# Computed Replacements in a 70-Residue Minibinder Against a DUF2442 Domain-Containing Protein

The target was a DUF2442 domain-containing protein from Methylococcaceae.

Target sequence: MGYPYTERLRGYRQEVDFCLELGEGPTLRRVREDIAVLALTPEEQAELVDIDAGAVEFVVSLDDVAPYLLQDDPAQPLSHWWWHLGKIRAGTYPADLLPPHLRAVYTELPQAA

Starting binder sequence: RKESLKKKIARVLKKLEKRDSEFKELFSEEFDELEEFVKEDDTDDEEADFYFEKIKKLVEIFRIYQELNQ

Folding the sequences together gives this model.
Amino acid sequence: MGYPYTERLRGYRQEVDFCLELGEGPTLRRVREDIAVLALTPEEQAELVDIDAGAVEFVVSLDDVAPYLLQDDPAQPLSHWWWHLGKIRAGTYPADLLPPHLRAVYTELPQAA
Amino acid sequence: RKESLKKKIARVLKKLEKRDSEFKELFSEEFDELEEFVKEDDTDDEEADFYFEKIKKLVEIFRIYQELNQ
């Protein structure tokens, strides 16, 4: 995946690329929520799909995920999966609420301990 | 724990280069230092924490660099 993309997706890409790994920048879920209301071009939508898949993959498979990301917010709609990363890591998130491409990532990867 | 931090540093360095190889050229001394640390066999947790802070700083610089090259 190359650079460039919109300024909004750049920040989200960097959160997924680096902040999950380093345990910094607790804004990932808020950044993703803000993107959910945007009218994206087809190119932007394809990039969003790729970044989302990376986020789910990290949450499911990374040895140590920052604890604040795993503190789900029950006030948020369950369909906004980015607020329910604890359920995703635990394997208790309803798979049918995910878009097909994320569902594959979620169901095919071993759950992290 | 030091093995986990080294794996994280290695993955971040690889991602930084993938996203912008010019950045790696510009900060080659910082990359070399971190890559050397990742390869060391005989390190303690305090050294690992030191270099983990260094990779965090490098990422912070990268984020600024990306905004300036917009």
């Amino acid at each position: 995946m190359g650079y460039p993309y919109t300024e909004r997706l750049r920040g989200y890409r960097q959160e997924v690329d680096f902040c999950l790994e380093l345990g910094e920048g607790p804004t990932l879920r808020r950044v993703r929520e803000d993107i959910a209301v945007l009218a994206l071009t087809p190119e932007e939508q394809a990039e969003l799909v790729d970044i989302d898949a990376g986020a789910v993959e990290f949450v499911v498979s990374l040895d140590d995920v920052a604890p604040y990301l795993l503190q789900d917010d029950p006030a948020q709609p369950l369909s906004h999966w980015w607020w329910h990363l604890g359920k995703i890591r635990a394997g208790t998130y309803p798979a049918d609420l995910l878009p097909p491409h994320l569902r594959a990532v979620y169901t095919e990867l071993p759950q992290a301990a | 724990r030091k093995e986990s931090l080294k794996k994280k540093i290695a993955r971040v360095l690889k991602k930084l280069e993938k996203r912008d190889s010019e950045f790696k050229e510009l900060f080659s001394e910082e990359f070399d230092e971190l890559e050397e640390f990742v390869k060391e066999d005989d390190t303690d947790d305090e050294e690992a924490d030191f270099y983990f802070e260094k990779i965090k700083k490098l990422v912070e610089i990268f984020r600024i660099y990306q905004e300036l090259n917009q």

All structures and outcomes described here were computed, from predicted complexes judged at the binding interface, and none was measured in a laboratory.

## 1. R19Y/I55L

The first step combined two replacements in the starting design. Arg19, on the binder's first helix, formed a salt bridge with the target's Asp17 but also lay against the target's Arg13, which carries the same charge. Ile55, on the binder's third helix, only grazed the target's Leu22.

The pair was predicted to be tolerated. It ranked level with the starting design, which remained the best design so far. Tyr19 kept Asp17 through a hydrogen bond and rested on the target's Tyr3, Arg13, Gln14 and Phe18. Leu55 made fuller contact with Leu22, while the binder's Val12 lost its own. The new aromatic contacts may have roughly offset the lost salt bridge.

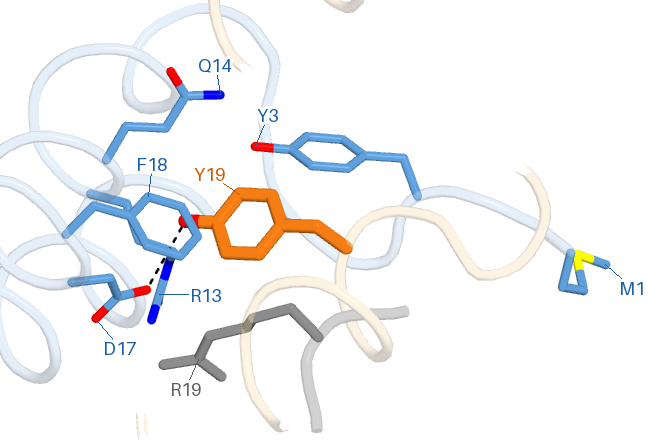
R19Y beside target residues Tyr3, Arg13, Gln14, Asp17 and Phe18, with the old side chain in gray, the new one in orange and the target in blue. Each close-up shows one of several predicted models, with close polar atoms joined by dashes; the text counts only contacts that most of the models share.

## 2. R63F/Q66F

Two phenylalanines were then placed near the end of the starting design's third helix. Arg63 had a hydrogen bond to the target's Gln14 and a salt bridge with its Glu15; Gln66 lay against the target's Tyr3.

This variant ranked lower, and the starting design was kept. Phe63 covered the target's Gln14, Phe18 and Cys19, and Phe66 moved onto Arg10. The binder's Lys15 gained bonds to Asp17 and Glu21, whereas Lys8 lost contact with Glu21. A likely reason is that phenylalanine, having no charge, could not replace the pairing with Glu15.

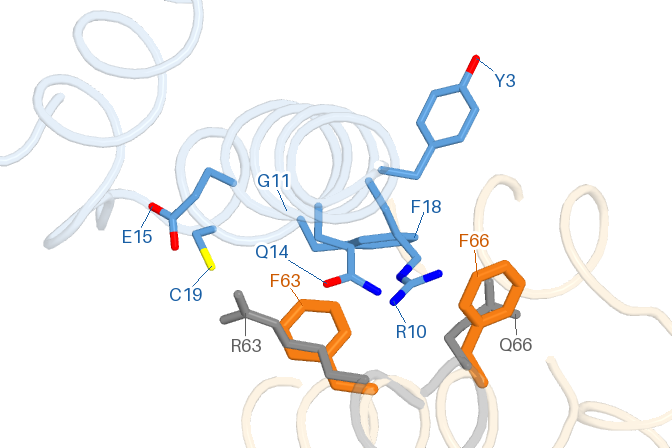
R63F and Q66F, shown with target residues Tyr3, Arg10, Gln14, Glu15 and Phe18.

## 3. F52R/F62M/E67W/Q70D

Four replacements were made together in the starting design. On the third helix, Phe52 packed against the target's Leu22, Phe62 against its Phe18, and Glu67 came only marginally near Arg10. Gln70, in the tail, held Arg10 with a hydrogen bond.

The combination was predicted to be strongly damaging, and the starting design stayed in place. No dependable placement of the binder emerged, so there were no new contacts to interpret. Putting a charged arginine where Phe52 had met greasy Leu22 may have contributed, but the four effects cannot be separated.

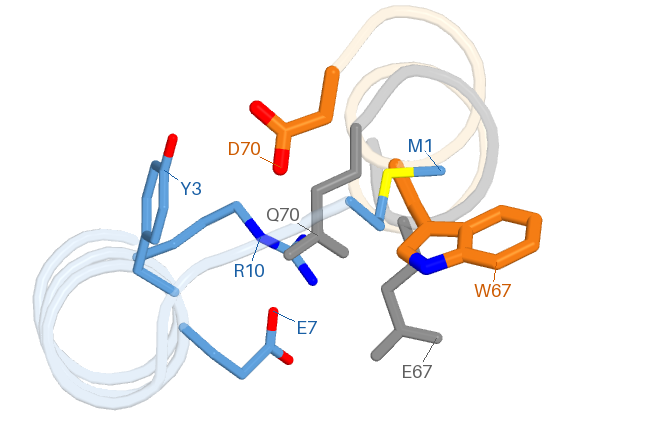
Q70D and E67W near target residues Tyr3, Glu7 and Arg10.

## 4. K15M/R19Y/I55L/F62Y

This step brought back R19Y/I55L and added K15M and F62Y, still on the starting design. Lys15, on the first helix, packed on the target's Asp17 and Phe18 and paired its charge with Asp17. Phe62, on the third, packed on Phe18. Arg19 and Ile55 had the contacts given in step 1.

The set was predicted to be advantageous, and all four replacements were carried forward in a new best design so far. Met15 still covered Asp17 and Phe18. Tyr19 bonded to Asp17 and packed on Gln14 and Phe18, Leu55 packed on Leu22, and Tyr62 touched Phe18 while adding a hydrogen bond to Gln14. The binder also shifted: Arg63 reached the target's Pro26, Lys8 lost Glu21 and Asp64, and Val12 lost Phe18. Since R19Y/I55L alone had changed little, the gain probably depended on K15M, F62Y or both.

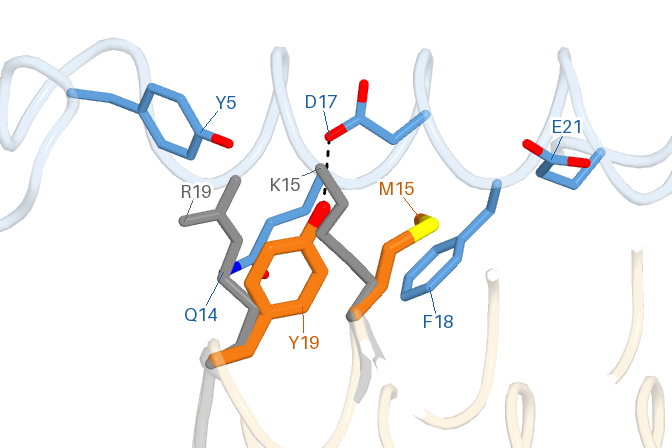
R19Y and K15M with target residues Gln14, Asp17, Phe18 and Glu21, the old binder laid onto the new pose.

## 5. R63L/Q66N

Both replacements fell on the third helix. Arg63 now formed a salt bridge with the target's Glu15 and packed on Pro26, while Gln66 made only slight contact with Arg10.

The variant ranked far lower, and the design from step 4 was retained. The binder could not be placed reliably. Leucine cannot pair with Glu15, which may explain much of the drop, though Q66N changed at the same time.

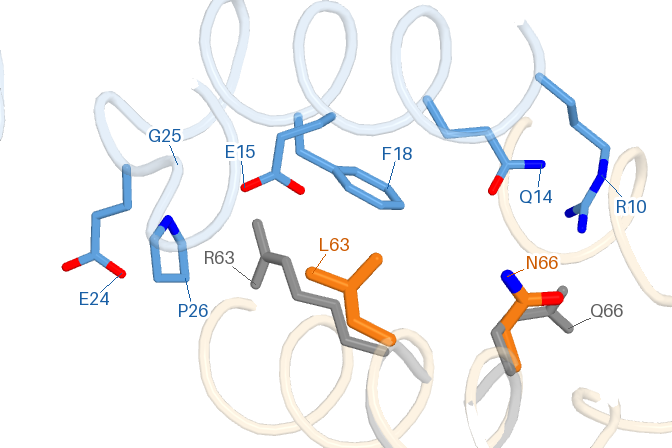
R63L and Q66N near target residues Arg10, Glu15 and Pro26, the variant laid onto the earlier design's pose.

## 6. L16F/V59I

Here two hydrophobic residues gave way to larger ones. Leu16, on the first helix, packed on the target's Phe18; Val59, on the third, sat against both Phe18 and Leu22.

The prediction was strongly damaging, so the step 4 design was kept. Its binding pose was not recovered with any certainty. Both new side chains were bulkier, and crowding around Phe18 is a plausible cause.

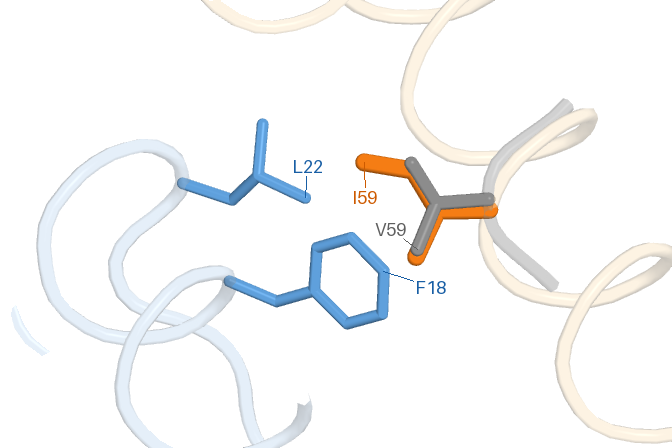
V59I against target residues Phe18 and Leu22, the variant laid onto the earlier design's pose.

## 7. K8R/K56G/E60D/Q66L

Of these four positions, only Lys56, on the third helix, had a substantial contact: it packed on the target's Glu24 and formed a salt bridge with it. Lys8, on the first helix, brushed Glu21, and Glu60 and Gln66, on the third, lay at the margins of Pro26 and Arg10.

The variant ranked far lower, and nothing was carried forward. Arg8 gained a hydrogen bond to the backbone of Glu21, but Gly56 and Asp60 held nothing steadily and Leu66 merely skimmed Gln14. Glycine has no side chain with which to hold Glu24, a likely part of the loss.

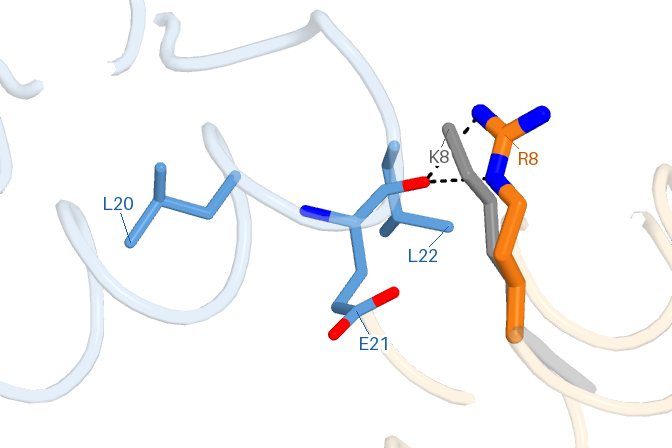
K8R beside target residues Leu20, Glu21 and Leu22.

## 8. R11M/L16R/K56V/R63L

Three positively charged residues became hydrophobic, and one hydrophobic residue became charged. Arg11, Lys56 and Arg63 formed salt bridges with the target's Glu21, Glu24 and Glu15 respectively, while Leu16 packed on Phe18.

Together the replacements were predicted to be severely damaging, and the step 4 design stood. No trustworthy pose was produced. The swaps removed three charge pairings and set an arginine against an aromatic ring, a mismatch that fits the result without ranking the four.

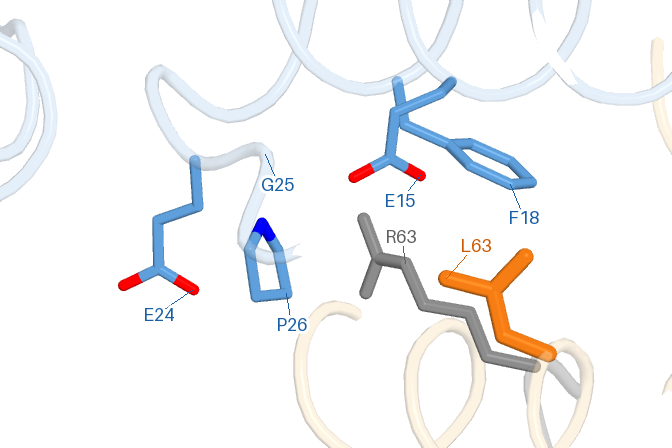
R63L near target residues Glu15, Phe18 and Pro26, the variant laid onto the earlier design's pose.

## 9. D42K/D49K

Neither aspartate had a steady contact with the target. Asp42 sat in a loop and Asp49 on the third helix.

The pair was predicted to be advantageous; both lysines were carried forward, giving a new best design so far. Neither lysine touched the target. Elsewhere, Met15 additionally packed on Glu21, and the backbone of Tyr19 formed a hydrogen bond to Arg10. How such distant replacements brought this about is not explained by the contacts.

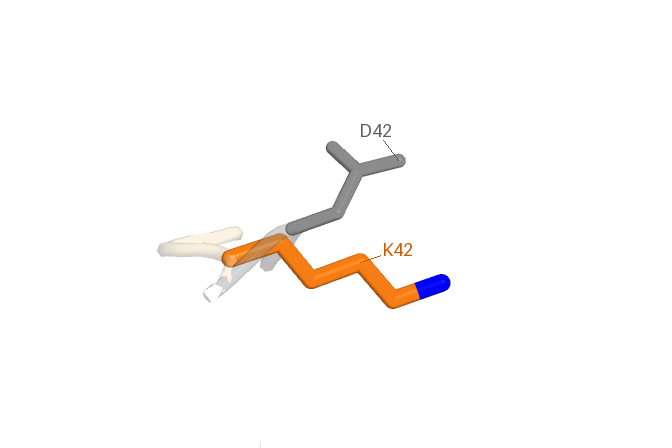
D42K, which has no target residue close enough to be drawn.

## 10. M15L/Y19K/V59F/R63M

This step altered four contact positions. Met15 packed on the target's Asp17, Phe18 and Glu21, and Tyr19 on Gln14 and Phe18, with hydrogen bonds to Asp17 and, through its backbone, Arg10. Val59 met Phe18 and Leu22, and Arg63 held Glu15 and Pro26.

The variant ranked far lower, leaving the step 9 design in front. Its pose was too uncertain to read. Losing the aromatic ring at 19 and the charge at 63 may both have mattered, but the data do not divide the blame.

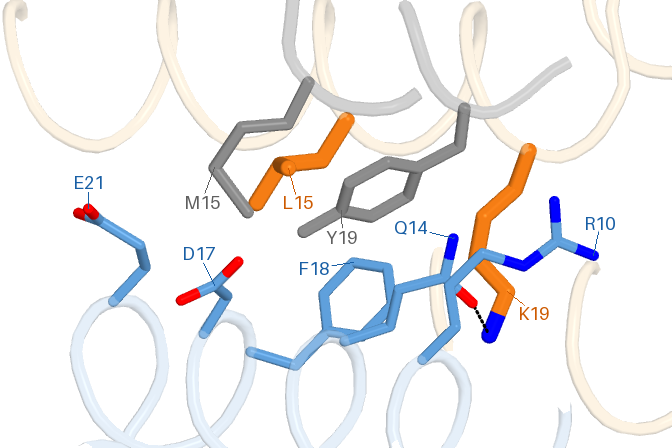
Y19K and M15L with target residues Arg10, Gln14, Asp17, Phe18 and Glu21.

## 11. K39A/E46K

Lys39, on the second helix, and Glu46, on the third, both lay away from the target.

The pair ranked lower, and neither replacement was kept. The new residues made no target contact either, but Met15 lost Glu21 and the backbone of Tyr19 lost its bond to Arg10. These were the same two contacts gained in step 9; why they disappeared is unclear.

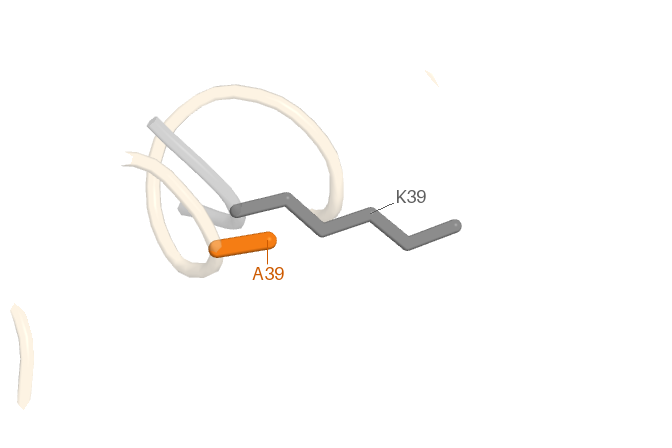
K39A, with no target residue near enough to be drawn.

## 12. R1M/R11Q/M15V/Y19V

Arg1, at the binder's start, had no steady target contact. The other three were on the first helix: Arg11 paired with the target's Glu21, while Met15 and Tyr19 had the contacts described in step 10.

A strongly damaging effect was predicted, and the step 9 design remained. No pose could be relied on. Valine is smaller than either methionine or tyrosine, so it probably covered less of the target around Phe18.

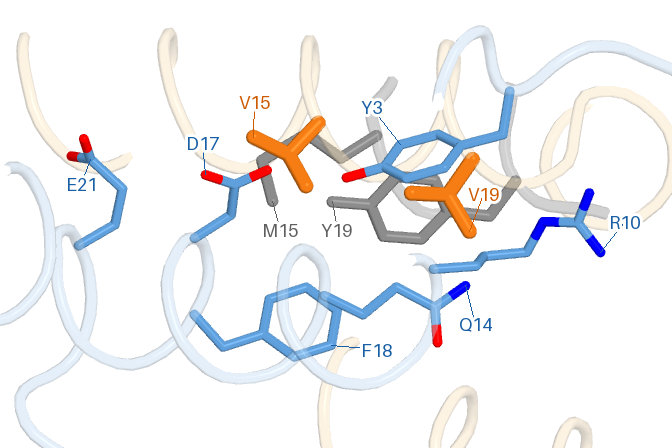
Y19V and M15V near target residues Arg10, Gln14, Asp17, Phe18 and Glu21.

## 13. K56W/E60Q/R63P/Q66R

All four replacements were on the third helix. Lys56 packed on the target's Leu22 and Glu24 and formed a salt bridge with Glu24; Arg63 held Glu15 and Pro26. Glu60 and Gln66 made only fringe contacts.

The variant ranked far lower and was not adopted. Its binding position was unresolved. Proline commonly disrupts helices, so R63P may have disturbed this one as well as removing a charge.

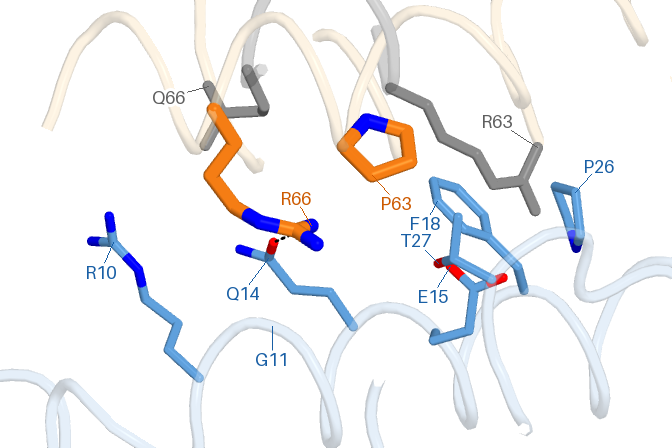
R63P and Q66R near target residues Arg10, Gln14, Glu15 and Pro26.

## 14. K18E/E36A

Lys18, on the first helix, and Glu36, on the second, had no steady contact with the target.

These replacements were predicted to be tolerated, with a ranking about equal to that of the step 9 design, which was retained. Glu18 and Ala36 also stayed clear of the target, consistent with the small effect.

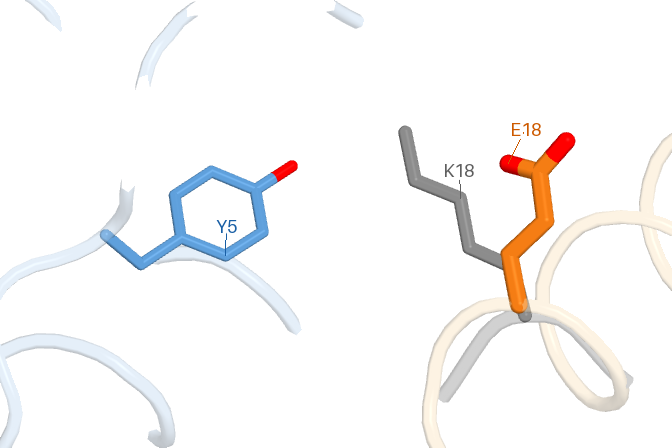
K18E, with target residue Tyr5 nearby.

## 15. M15K/Y19R/K42D/Y62F

Four positions returned to their starting residues. Met15 and Tyr19 had the contacts given in step 10, Tyr62 packed on the target's Gln14 and Phe18 with a hydrogen bond to Gln14, and Lys42 touched nothing.

The variant ranked far lower, so the step 9 design was kept. Lys15 and Arg19 both formed salt bridges with Asp17, but Arg19 again faced Arg13, and Phe62 kept only Phe18. The binder shifted: Lys8 bonded to the backbone of Glu21 and Val12 met Phe18, while Arg63 lost Pro26. The regained charge pairs apparently did not make up for the lost contacts.

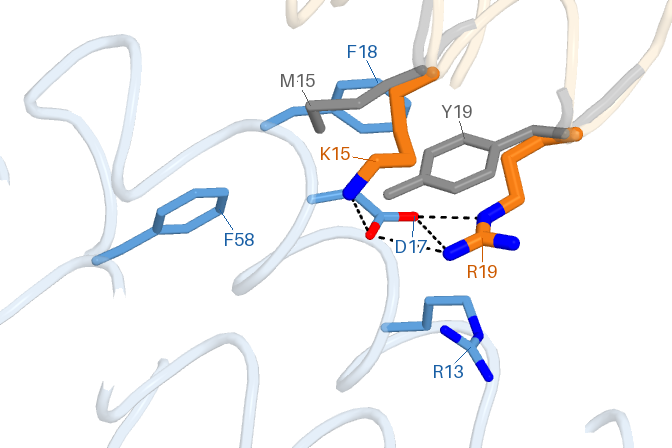
Y19R and M15K with target residues Arg13, Asp17 and Phe18, the old binder laid onto the new pose.

## 16. M15V/K18A/L55M/V59Y

Met15 packed on the target's Asp17, Phe18 and Glu21, Leu55 on Leu22, and Val59 on Phe18 and Leu22. Lys18 had no steady contact.

The set was predicted to be strongly damaging, and the step 9 design held its place. The binder's position was again undetermined. A smaller residue at 15 and a much larger one at 59 may have upset the fit around Phe18.

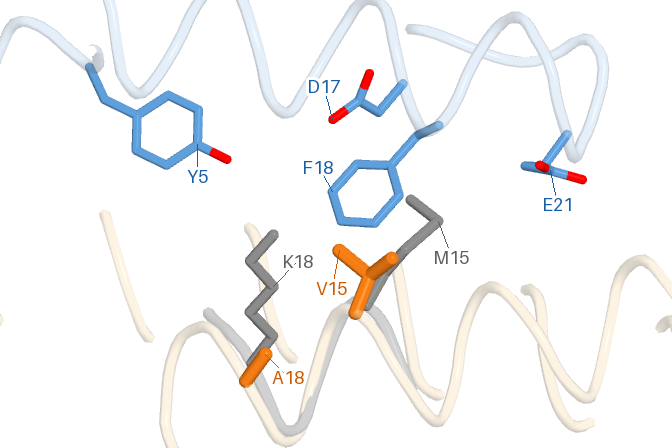
M15V and K18A near target residues Asp17, Phe18 and Glu21, the variant laid onto the earlier design's pose.

## 17. K8R/K56R/E60R/R63G

Lys56 and Arg63 held the target's Glu24 and Glu15 through salt bridges, also touching Leu22 and Pro26 respectively. Lys8 and Glu60 made only light contact, with Glu21 and Pro26.

This variant ranked far lower and was set aside. No firm pose resulted. R63G removed a charged side chain and put flexible glycine in a helix, a probable contributor even though K56R preserved its charge.

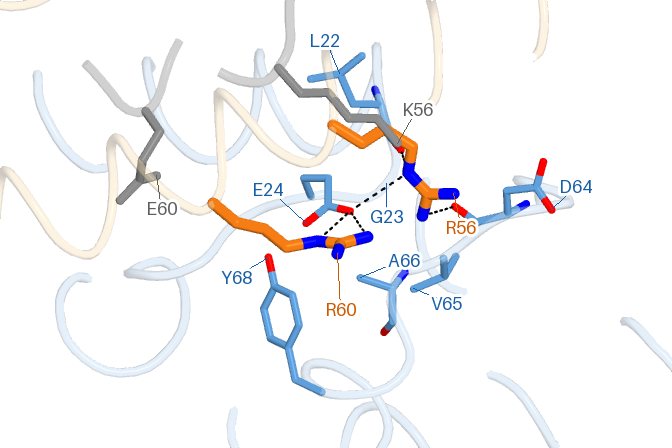
K56R and E60R near target residues Leu22, Glu24 and Asp64.

## Final design

The best design overall was the one from step 9, carrying K15M/R19Y/D42K/D49K/I55L/F62Y. It ranked far higher than the starting design.

Final binder sequence: RKESLKKKIARVLKMLEKYDSEFKELFSEEFDELEEFVKEDKTDDEEAKFYFEKLKKLVEIYRIYQELNQ

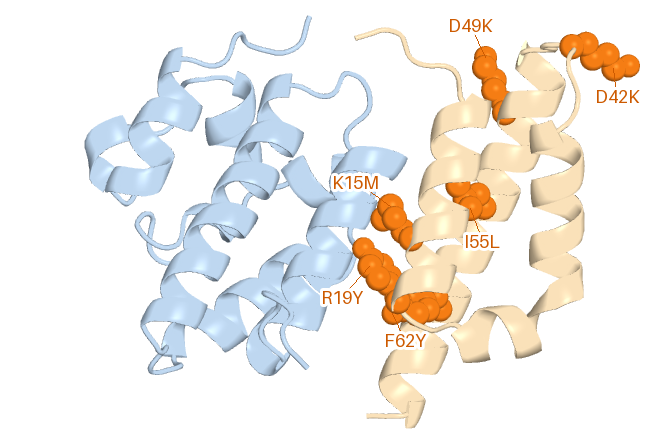
The whole final complex, with the target in pale blue, the binder in pale orange and the side chains that differ from the start as orange spheres.

## What this target wants from a binder

The predictions favor two binder helices closing over the target's Phe18 and Leu22, with positive charges meeting the acids around them. On the first helix, Leu16 and Met15 cover Phe18, and Tyr19 adds an aromatic ring and a hydrogen bond to Asp17. On the third, Phe52, Leu55 and Val59 supply hydrophobic contact, while Tyr62 joins Phe18 to Gln14.

Arg11, Lys56 and Arg63 suit Glu21, Glu24 and Glu15. Every variant that replaced any of them ranked lower, though always alongside other replacements. At 63, phenylalanine, leucine, methionine, proline and glycine all appeared in losing sets, making arginine the safest choice.

Bulkier residues at 16 and 59 are best avoided, as are valine at 15 and valine, lysine or a return to arginine at 19, with the caution that none was tested alone. Positions away from the target also deserve care: D42K/D49K helped and K39A/E46K hurt, for reasons the contacts leave open.